The target is the flagellar secretion chaperone FliS.

Target sequence: MFSTATAYARPQQFANAYRHIGTETGVSGATPHRLVAMLFEGYMDAVAQARGGMRAGNVERKSRGIQRALRIVGEGLRENLDMKSGGRLAQDLNDLYGYLELRLTQANIRNDEAILDECQRLMQPLQDAWNAIGETVGGFSGRG

Starting binder sequence: MSRLERPIDRIIEKMFELAEEGPDAAFEVAFGKENYPEVVRRQERAAEEMERDPEWRARLRAHR

Modelled complex:
């Protein structure tokens, strides 16, 4: 059992210059796990926005929600997968995300709320599992 | 409908299995250890685009 922590040394050795760099990166302080969790949260919210748009007859709100969900799944998740070395895990994730992209597009074209329900239902267990892992992998006790 | 149930179960099982091997194992296998900083940058950009939308931030805070 070896330590696999690869955290950088504390800022002491980086003085003021490193503090300046951290300020400019935007979502500074967020762990990679937290960033993915935020993407899952954003996806679920985007699907809910699209559903609300459908129910209200608001095509623009529906389309905006679906576009955001597509962007999150595609640009935030699927395109970042390591398809060369990620094995079955990366392959299964790519298949899931590809299916979600197809169904989100179909929900928009068909104005079909049941397809949005499927998109939410399929992602829910993945989000739940990711959050559960975060409870054991939240960095160096950075949670309060 | 249920045709993705088996792949999703495999994903979840693998994620928990990898988490037992190390704190970042599932992330590193899915997104690649060598591309880690670049993947984080891309995910940060996607998160920033979500934060630019006042309605999204309000809904997220309200848990809608």
């Amino acid at each position: 059992m070896f330590s696999t922590a690869t955290a950088y040394a504390r800022p002491q050795q980086f003085a003021n210059a490193y503090r300046h760099i951290g300020t400019e990166t935007g979502v500074s302080g967020a762990t990679p796990h937290r960033l993915v969790a935020m993407l899952f949260e954003g996806y679920m919210d985007a699907v809910a926005q699209a559903r609300g748009g459908m129910r209200a007859g608001n095509v623009e709100r529906k389309s905006r929600g679906i576009q955001r969900a597509l962007r999150i799944v595609g640009e935030g998740l699927r395109e970042n997968l390591d398809m060369k070395s990620g094995g079955r895990l990366a392959q299964d994730l790519n298949d899931l995300y590809g299916y979600l992209e197809l169904r989100l597009t179909q929900a928009n074209i068909r104005n079909d709320e049941a397809i949005l329900d499927e998109c939410q239902r399929l992602m829910q267990p993945l989000q739940d599992a990711w959050n559960a892992i975060g409870e054991t992998v939240g960095g160096f006790s950075g949670r309060g | 409908m249920s045709r993705l149930e088996r792949p999703i179960d495999r994903i979840i099982e693998k994620m928990f299995e990898l988490a037992e091997e190390g704190p970042d194992a599932a992330f590193e296998v899915a997104f690649g250890k060598e591309n880690y900083p670049e993947v984080v940058r891309r995910q940060e950009r996607a998160a920033e685009e979500m934060e630019r939308d006042p309605e999204w931030r309000a809904r997220l805070r309200a848990h809608r």

All structures and binding changes here are computed predictions, not measurements.

## Step 1: Position 44

The binder's Glu44 rests against target Val27 and Leu35. Up, down, or flat: binding after changing glutamate 44 to arginine? Sharply up, in the prediction, making this the running best. Arginine keeps both contacts and hydrogen-bonds to the backbone of target Val27 and Ala30, probably because it can donate to carbonyl oxygens as glutamate cannot.

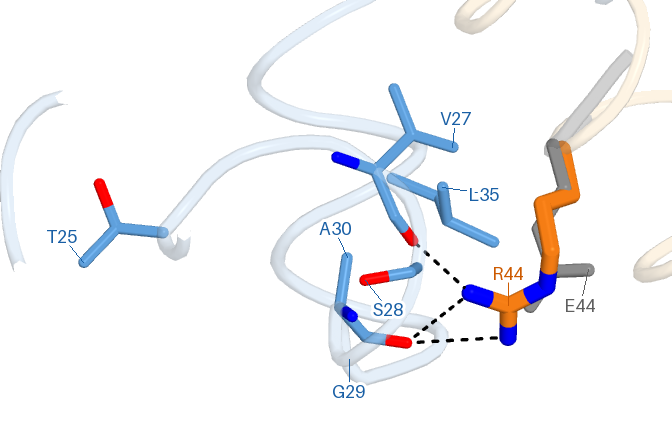
Glutamate 44 to arginine near target Val27, Ala30 and Leu35, with the old side chain gray, the new orange and target residues blue. Dashes in these pictures mark polar contacts in a single prediction; some don't hold up in repeat predictions, and the text doesn't count them.

## Step 2: Positions 16, 43 and 47

Binder Phe16 touches target Ala129, Ala132 and Ile133; Gln43 meets target Leu39 and the Gly76 backbone; Ala47 touches target Val27. Which way does binding move with phenylalanine 16 to arginine, glutamine 43 to methionine and alanine 47 to leucine? Downward: predicted binding deteriorates. Met43 and Leu47 find nonpolar partners, but the hydrogen bond to Gly76 disappears and Arg16 holds no steady contact. Either loss could contribute.

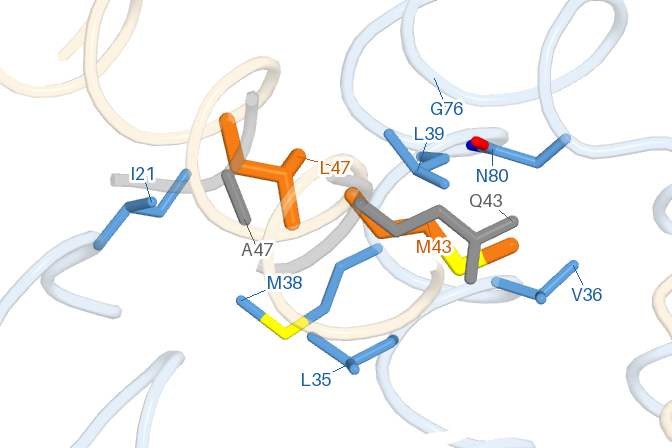
Glutamine 43 to methionine and alanine 47 to leucine, near target Val36, Met38 and Leu39.

## Step 3: Positions 7, 46 and 47

Binder Pro7 touches target Asp92, Ala46 grazes target Leu39, and Ala47 meets target Val27. Do proline 7 to isoleucine, alanine 46 to isoleucine and alanine 47 to leucine reduce affinity? No, predicted affinity increases, and this becomes the running best. Ile7 keeps Asp92, Ile46 reaches target Glu75, and Leu47 spans target Val27, Leu35, Met38 and Leu39. Covering that nonpolar patch may help, as may removing a helical proline, but the effects cannot be separated.

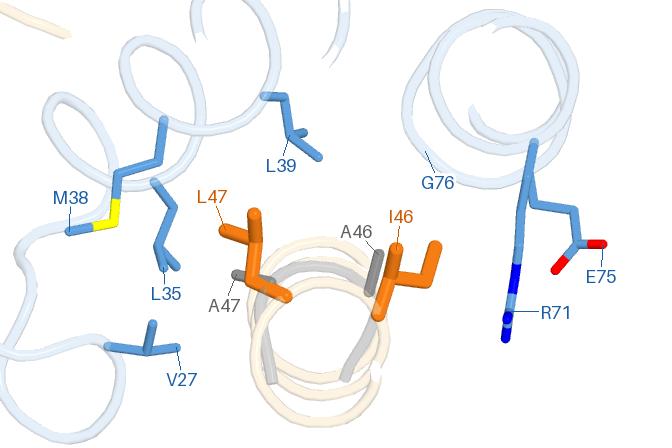
Alanine 47 to leucine and alanine 46 to isoleucine, near target Leu35, Met38 and Glu75.

## Step 4: Position 26

Binder Ala26 only brushes target Leu89 and Trp130. Does binding rise, fall or hold after alanine 26 to valine? It is predicted to fall. Valine settles against Trp130, but the nearby binder loop loses contacts with target Pro32 and His33, suggesting that the extra bulk displaces it.

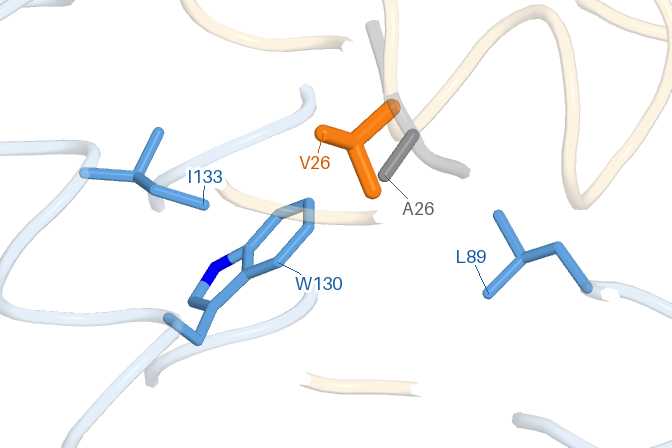
Alanine 26 to valine, near target Leu89 and Trp130.

## Step 5: Position 12

Binder Ile12, in the first helix, lies against target Pro125 and Ala129. In which direction does isoleucine 12 to serine take binding? Downward, as computed. Serine hardly reaches either residue and is probably too small and polar for this surface.

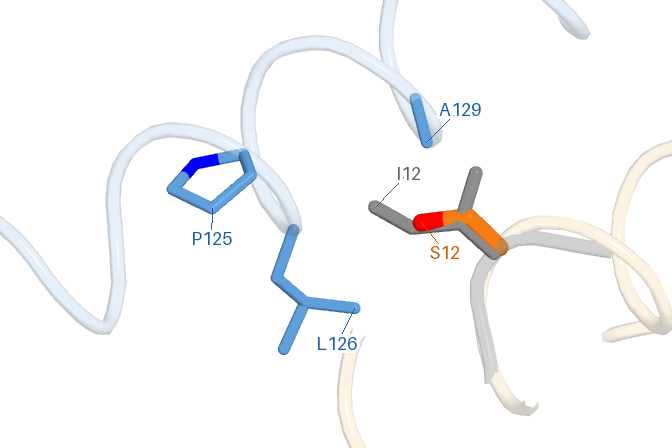
Isoleucine 12 to serine, beside target Pro125 and Ala129.

## Step 6: Position 60

Binder Leu60, in the last helix, grazes target Asp45. Does leucine 60 to lysine reduce affinity? No, modelled affinity seems steady, and the running best stays. Lysine also remains at the fringe of Asp45, forming no salt bridge despite the opposite charges.

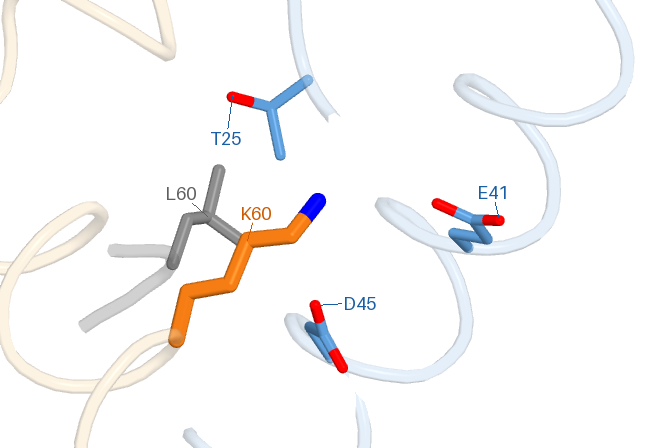
Leucine 60 to lysine, near target Glu41 and Asp45.

## Step 7: Position 24

Asp24, in a binder loop, nestles against target Pro32, His33 and Trp130. Up, down, or flat after aspartate 24 to phenylalanine? Predicted binding is far down. The ring keeps Pro32 and His33 but loses Trp130, and may be too bulky for this junction.

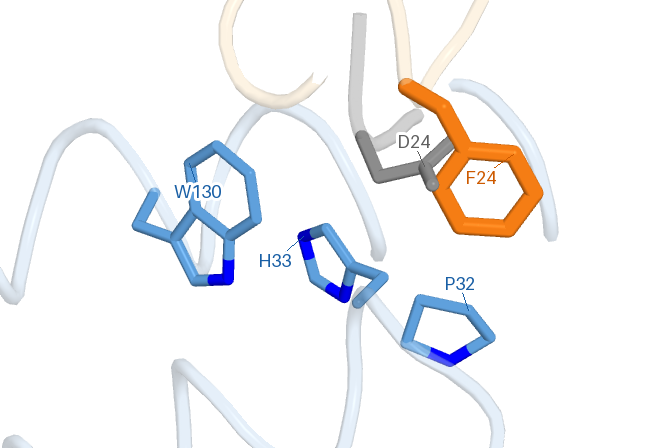
Aspartate 24 to phenylalanine, among target Pro32, His33 and Trp130.

## Step 8: Positions 14, 19 and 29

Binder Lys14 touches target Leu89, Ala19 meets target Ile133, and Val29 skims target Gly86. Where does binding go with lysine 14 to tryptophan, alanine 19 to methionine and valine 29 to serine? Steeply downward, in the prediction. Trp14 keeps Leu89, Met19 adds target Ala132 and Thr136, and Ser29 makes little contact. Binder Ile8 and Ile12 lose some partners, so added bulk may shift the first helix, though no single substitution can be blamed.

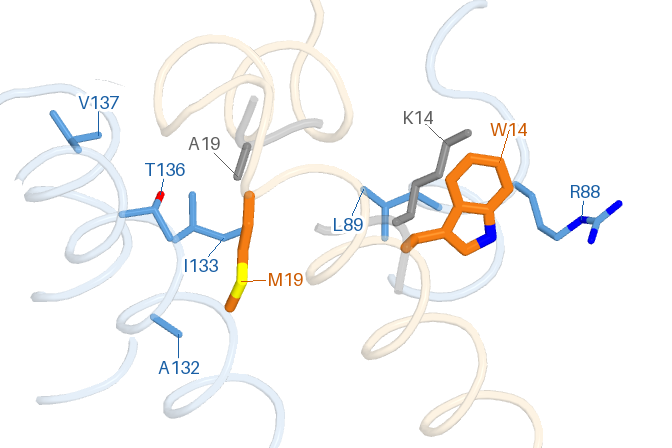
Alanine 19 to methionine and lysine 14 to tryptophan, near target Leu89, Ile133 and Thr136.

## Step 9: Position 14

Binder Lys14 leans on target Leu89. Does lysine 14 to phenylalanine weaken binding? No, predicted affinity holds, and lysine stays. The ring touches target Arg88 as well as Leu89, so an extra contact need not bring a gain.

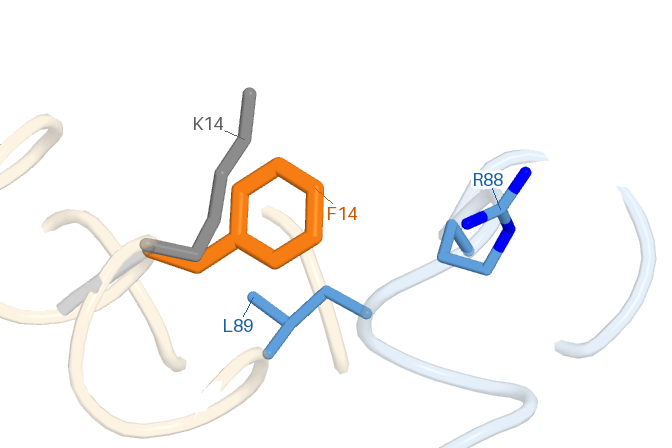
Lysine 14 to phenylalanine, beside target Arg88 and Leu89.

## Step 10: Position 16

Binder Phe16 covers target Ala129 and Ile133. Is binding up, down, or flat after phenylalanine 16 to aspartate? Down, as modelled. Like arginine in step 2, aspartate finds no lasting contact, suggesting that this nonpolar patch suits neither charge.

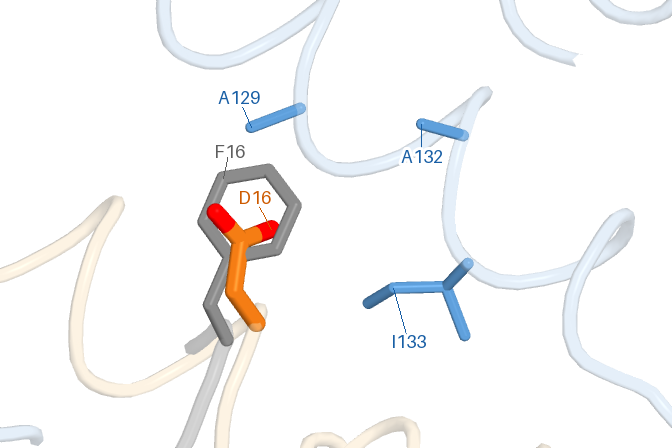
Phenylalanine 16 to aspartate, near target Ala129 and Ile133.

## Step 11: Position 8

Binder Ile8 sits among target Leu96, Leu122, Pro125 and Leu126. Which way does isoleucine 8 to tryptophan move binding? Downward: predicted binding deteriorates greatly. Tryptophan keeps Pro125 and hydrogen-bonds to the Leu122 backbone but gives up the packing against all three leucines, probably because it cannot fit between them.

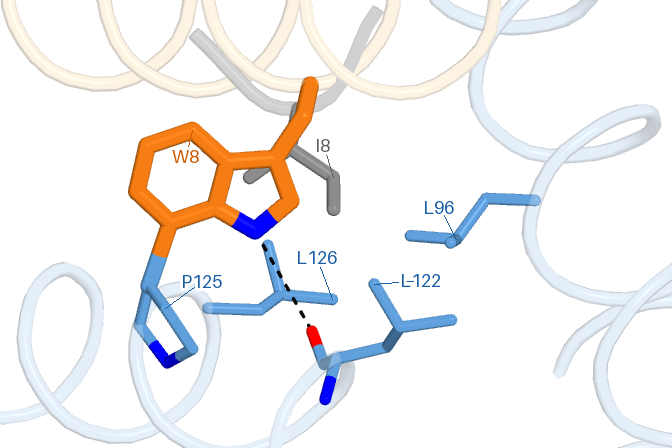
Isoleucine 8 to tryptophan, among target Leu96, Leu122, Pro125 and Leu126.

## Step 12: Position 8 again

With binder Ile8 in that same leucine cluster, does isoleucine 8 to valine reduce affinity? No, computed affinity seems steady, and isoleucine stays. Valine retains target Leu96 and Pro125, while binder Ile12 picks up target Leu126, perhaps compensating.

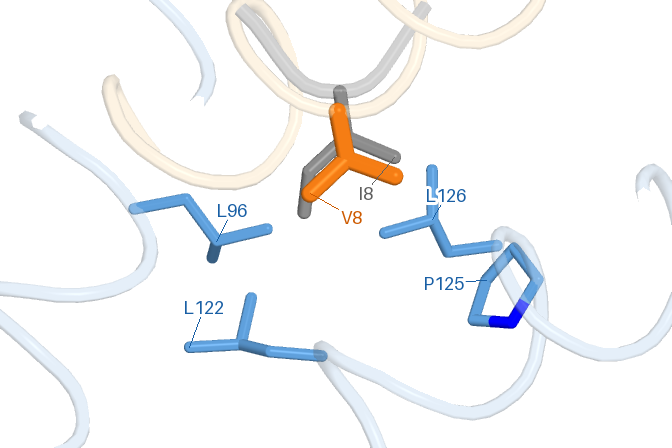
Isoleucine 8 to valine, among target Leu96, Leu122, Pro125 and Leu126.

## Step 13: Position 59

Binder Arg59, in the last helix, lies close to target Arg61. Up, down, or flat after arginine 59 to phenylalanine? Predicted binding is up, giving a new running best. The ring lies against target Asp45, Ala48 and Gln49, and binder Glu55 gains bonds to target Gln49 and Arg68. Both the packing and relief from charge repulsion plausibly help.

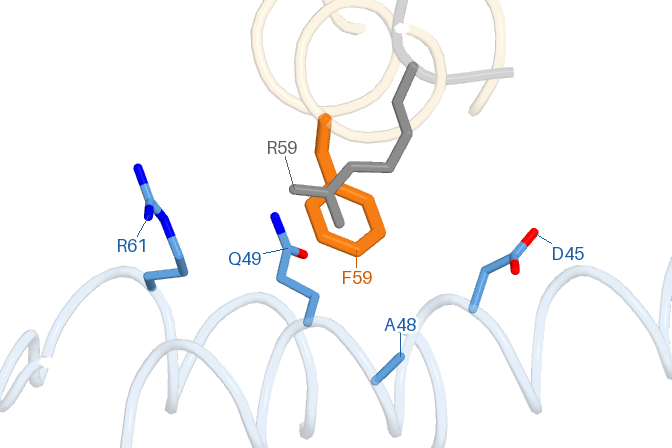
Arginine 59 to phenylalanine, near target Asp45, Ala48, Gln49 and Arg61.

## Step 14: Positions 16, 59 and 64

Binder Phe16 touches target Ala129 and Ile133, Phe59 covers target Asp45, Ala48 and Gln49, and binder Arg64 forms a salt bridge with Asp45. Where does binding go with phenylalanine 16 to tyrosine, phenylalanine 59 to histidine and arginine 64 to tyrosine? Far downward, as computed. Tyr16 adds target Ala132, His59 bonds to the Asp45 backbone but loses Ala48, and Tyr64 forfeits the salt bridge. The losses near Asp45 may matter, but no substitution is tested alone.

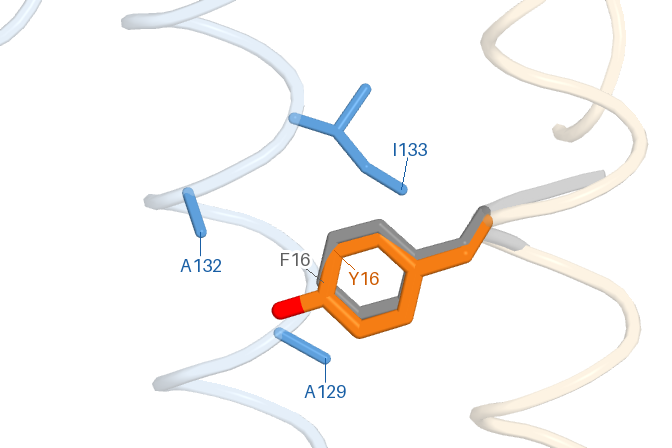
Phenylalanine 16 to tyrosine, near target Ala129, Ala132 and Ile133.

## Step 15: Position 31

Binder Phe31, in the second helix, contacts target Leu77, Asn80 and Leu81. Does phenylalanine 31 to alanine cost affinity? No, predicted affinity is about the same, and phenylalanine stays. Alanine merely brushes target Asn80 and Asp82; the contacts do not explain this tolerance.

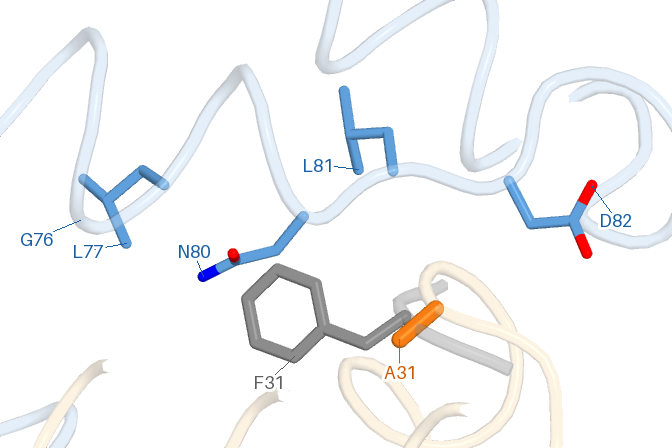
Phenylalanine 31 to alanine, near target Leu77, Asn80 and Leu81.

## Step 16: Position 31 again

Binder Phe31 starts with the same three partners. Does binding rise, fall or hold after phenylalanine 31 to serine? It holds in the prediction, leaving the running best unchanged. Serine only skims target Asn80, Leu81 and Asp82, again suggesting that the ring is dispensable.

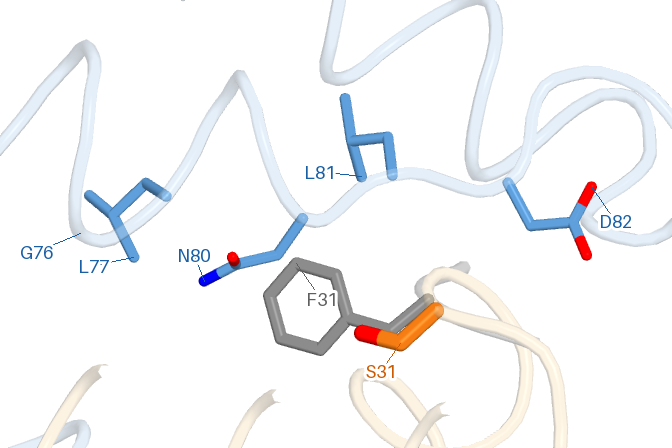
Phenylalanine 31 to serine, near target Asn80, Leu81 and Asp82.

## Step 17: Position 55

Binder Glu55 hydrogen-bonds to target Gln49 and forms salt bridges with target Arg64 and Arg68. Which direction follows glutamate 55 to isoleucine? Downward: modelled binding weakens. Isoleucine simply rests against target Arg64, and the missing polar bonds are the likely cost.

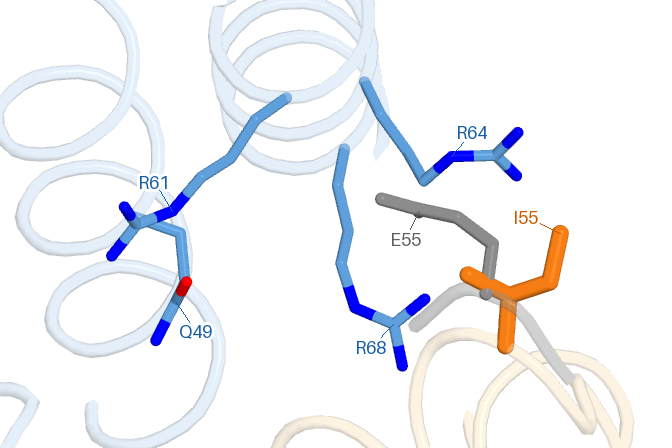
Glutamate 55 to isoleucine, near target Gln49, Arg64 and Arg68.

## Step 18: Position 44 again

Binder Arg44 now hydrogen-bonds to the backbone of target Val27, Ser28 and Ala30. Does arginine 44 to lysine reduce affinity? Yes, predicted affinity decreases. Lysine still lies against target Val27 and Leu35 but bonds only to Ser28. Arginine's multiple donors seem to supply what positive charge alone cannot.

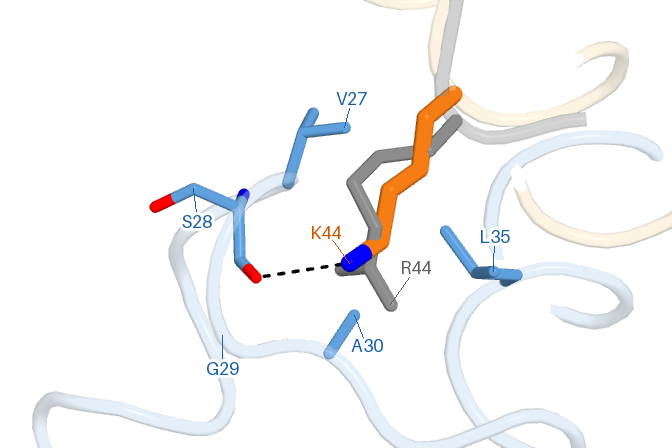
Arginine 44 to lysine, near target Val27, Ser28 and Ala30.

## Step 19: Positions 30, 55 and 59

Binder Ala30 touches target Leu89 and shares a backbone hydrogen bond with target Asp82. Glu55 engages target Gln49, Arg64 and Arg68, and Phe59 covers target Asp45, Ala48 and Gln49. Up, down, or flat after alanine 30 to isoleucine, glutamate 55 to aspartate and phenylalanine 59 to leucine? Predicted binding is down. Ile30 adds target Leu93, but Asp55 keeps only target Arg64 and Leu59 only Gln49. Shorter reach at either position could be responsible.

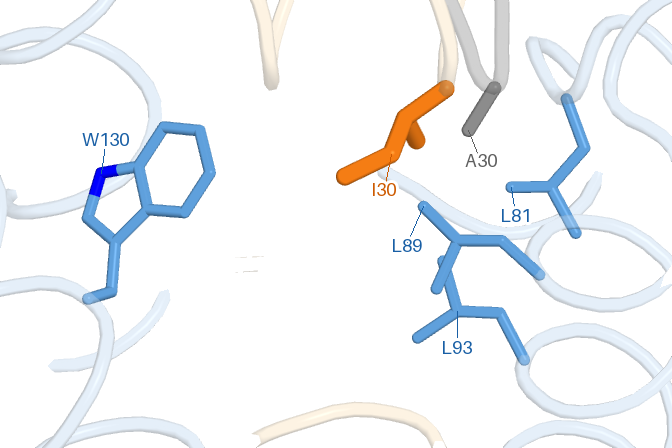
Alanine 30 to isoleucine, near target Leu89 and Leu93.

## What the predictions favor

The best design overall comes from step 13 and is predicted to bind far better than the start. It carries Ile7, Arg44, Ile46, Leu47 and Phe59.

Final binder sequence: MSRLERIIDRIIEKMFELAEEGPDAAFEVAFGKENYPEVVRRQRRILEEMERDPEWRAFLRAHR

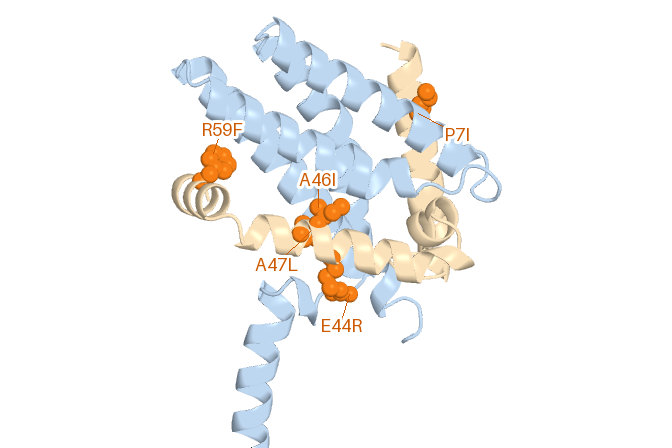
The final complex, with the target pale blue, the binder pale orange and side chains that differ from the start as orange spheres.

On the binder's first helix, the predictions favor nonpolar side chains that fit: isoleucine or valine at 8, isoleucine at 12 and phenylalanine at 16. On the third, they favor arginine at 44 to bond with the target backbone, while Ile46 and Leu47 are supported only as a group with Ile7. On the last, they favor glutamate at 55 facing the target's arginines and phenylalanine at 59.

They disfavor added bulk at binder positions 8, 24 and 26, a small polar residue at 12, charge at 16, and a positive side chain at 59 beside target Arg61. Binder positions 14, 31 and 60 tolerate the single substitutions tried and appear to offer the most freedom.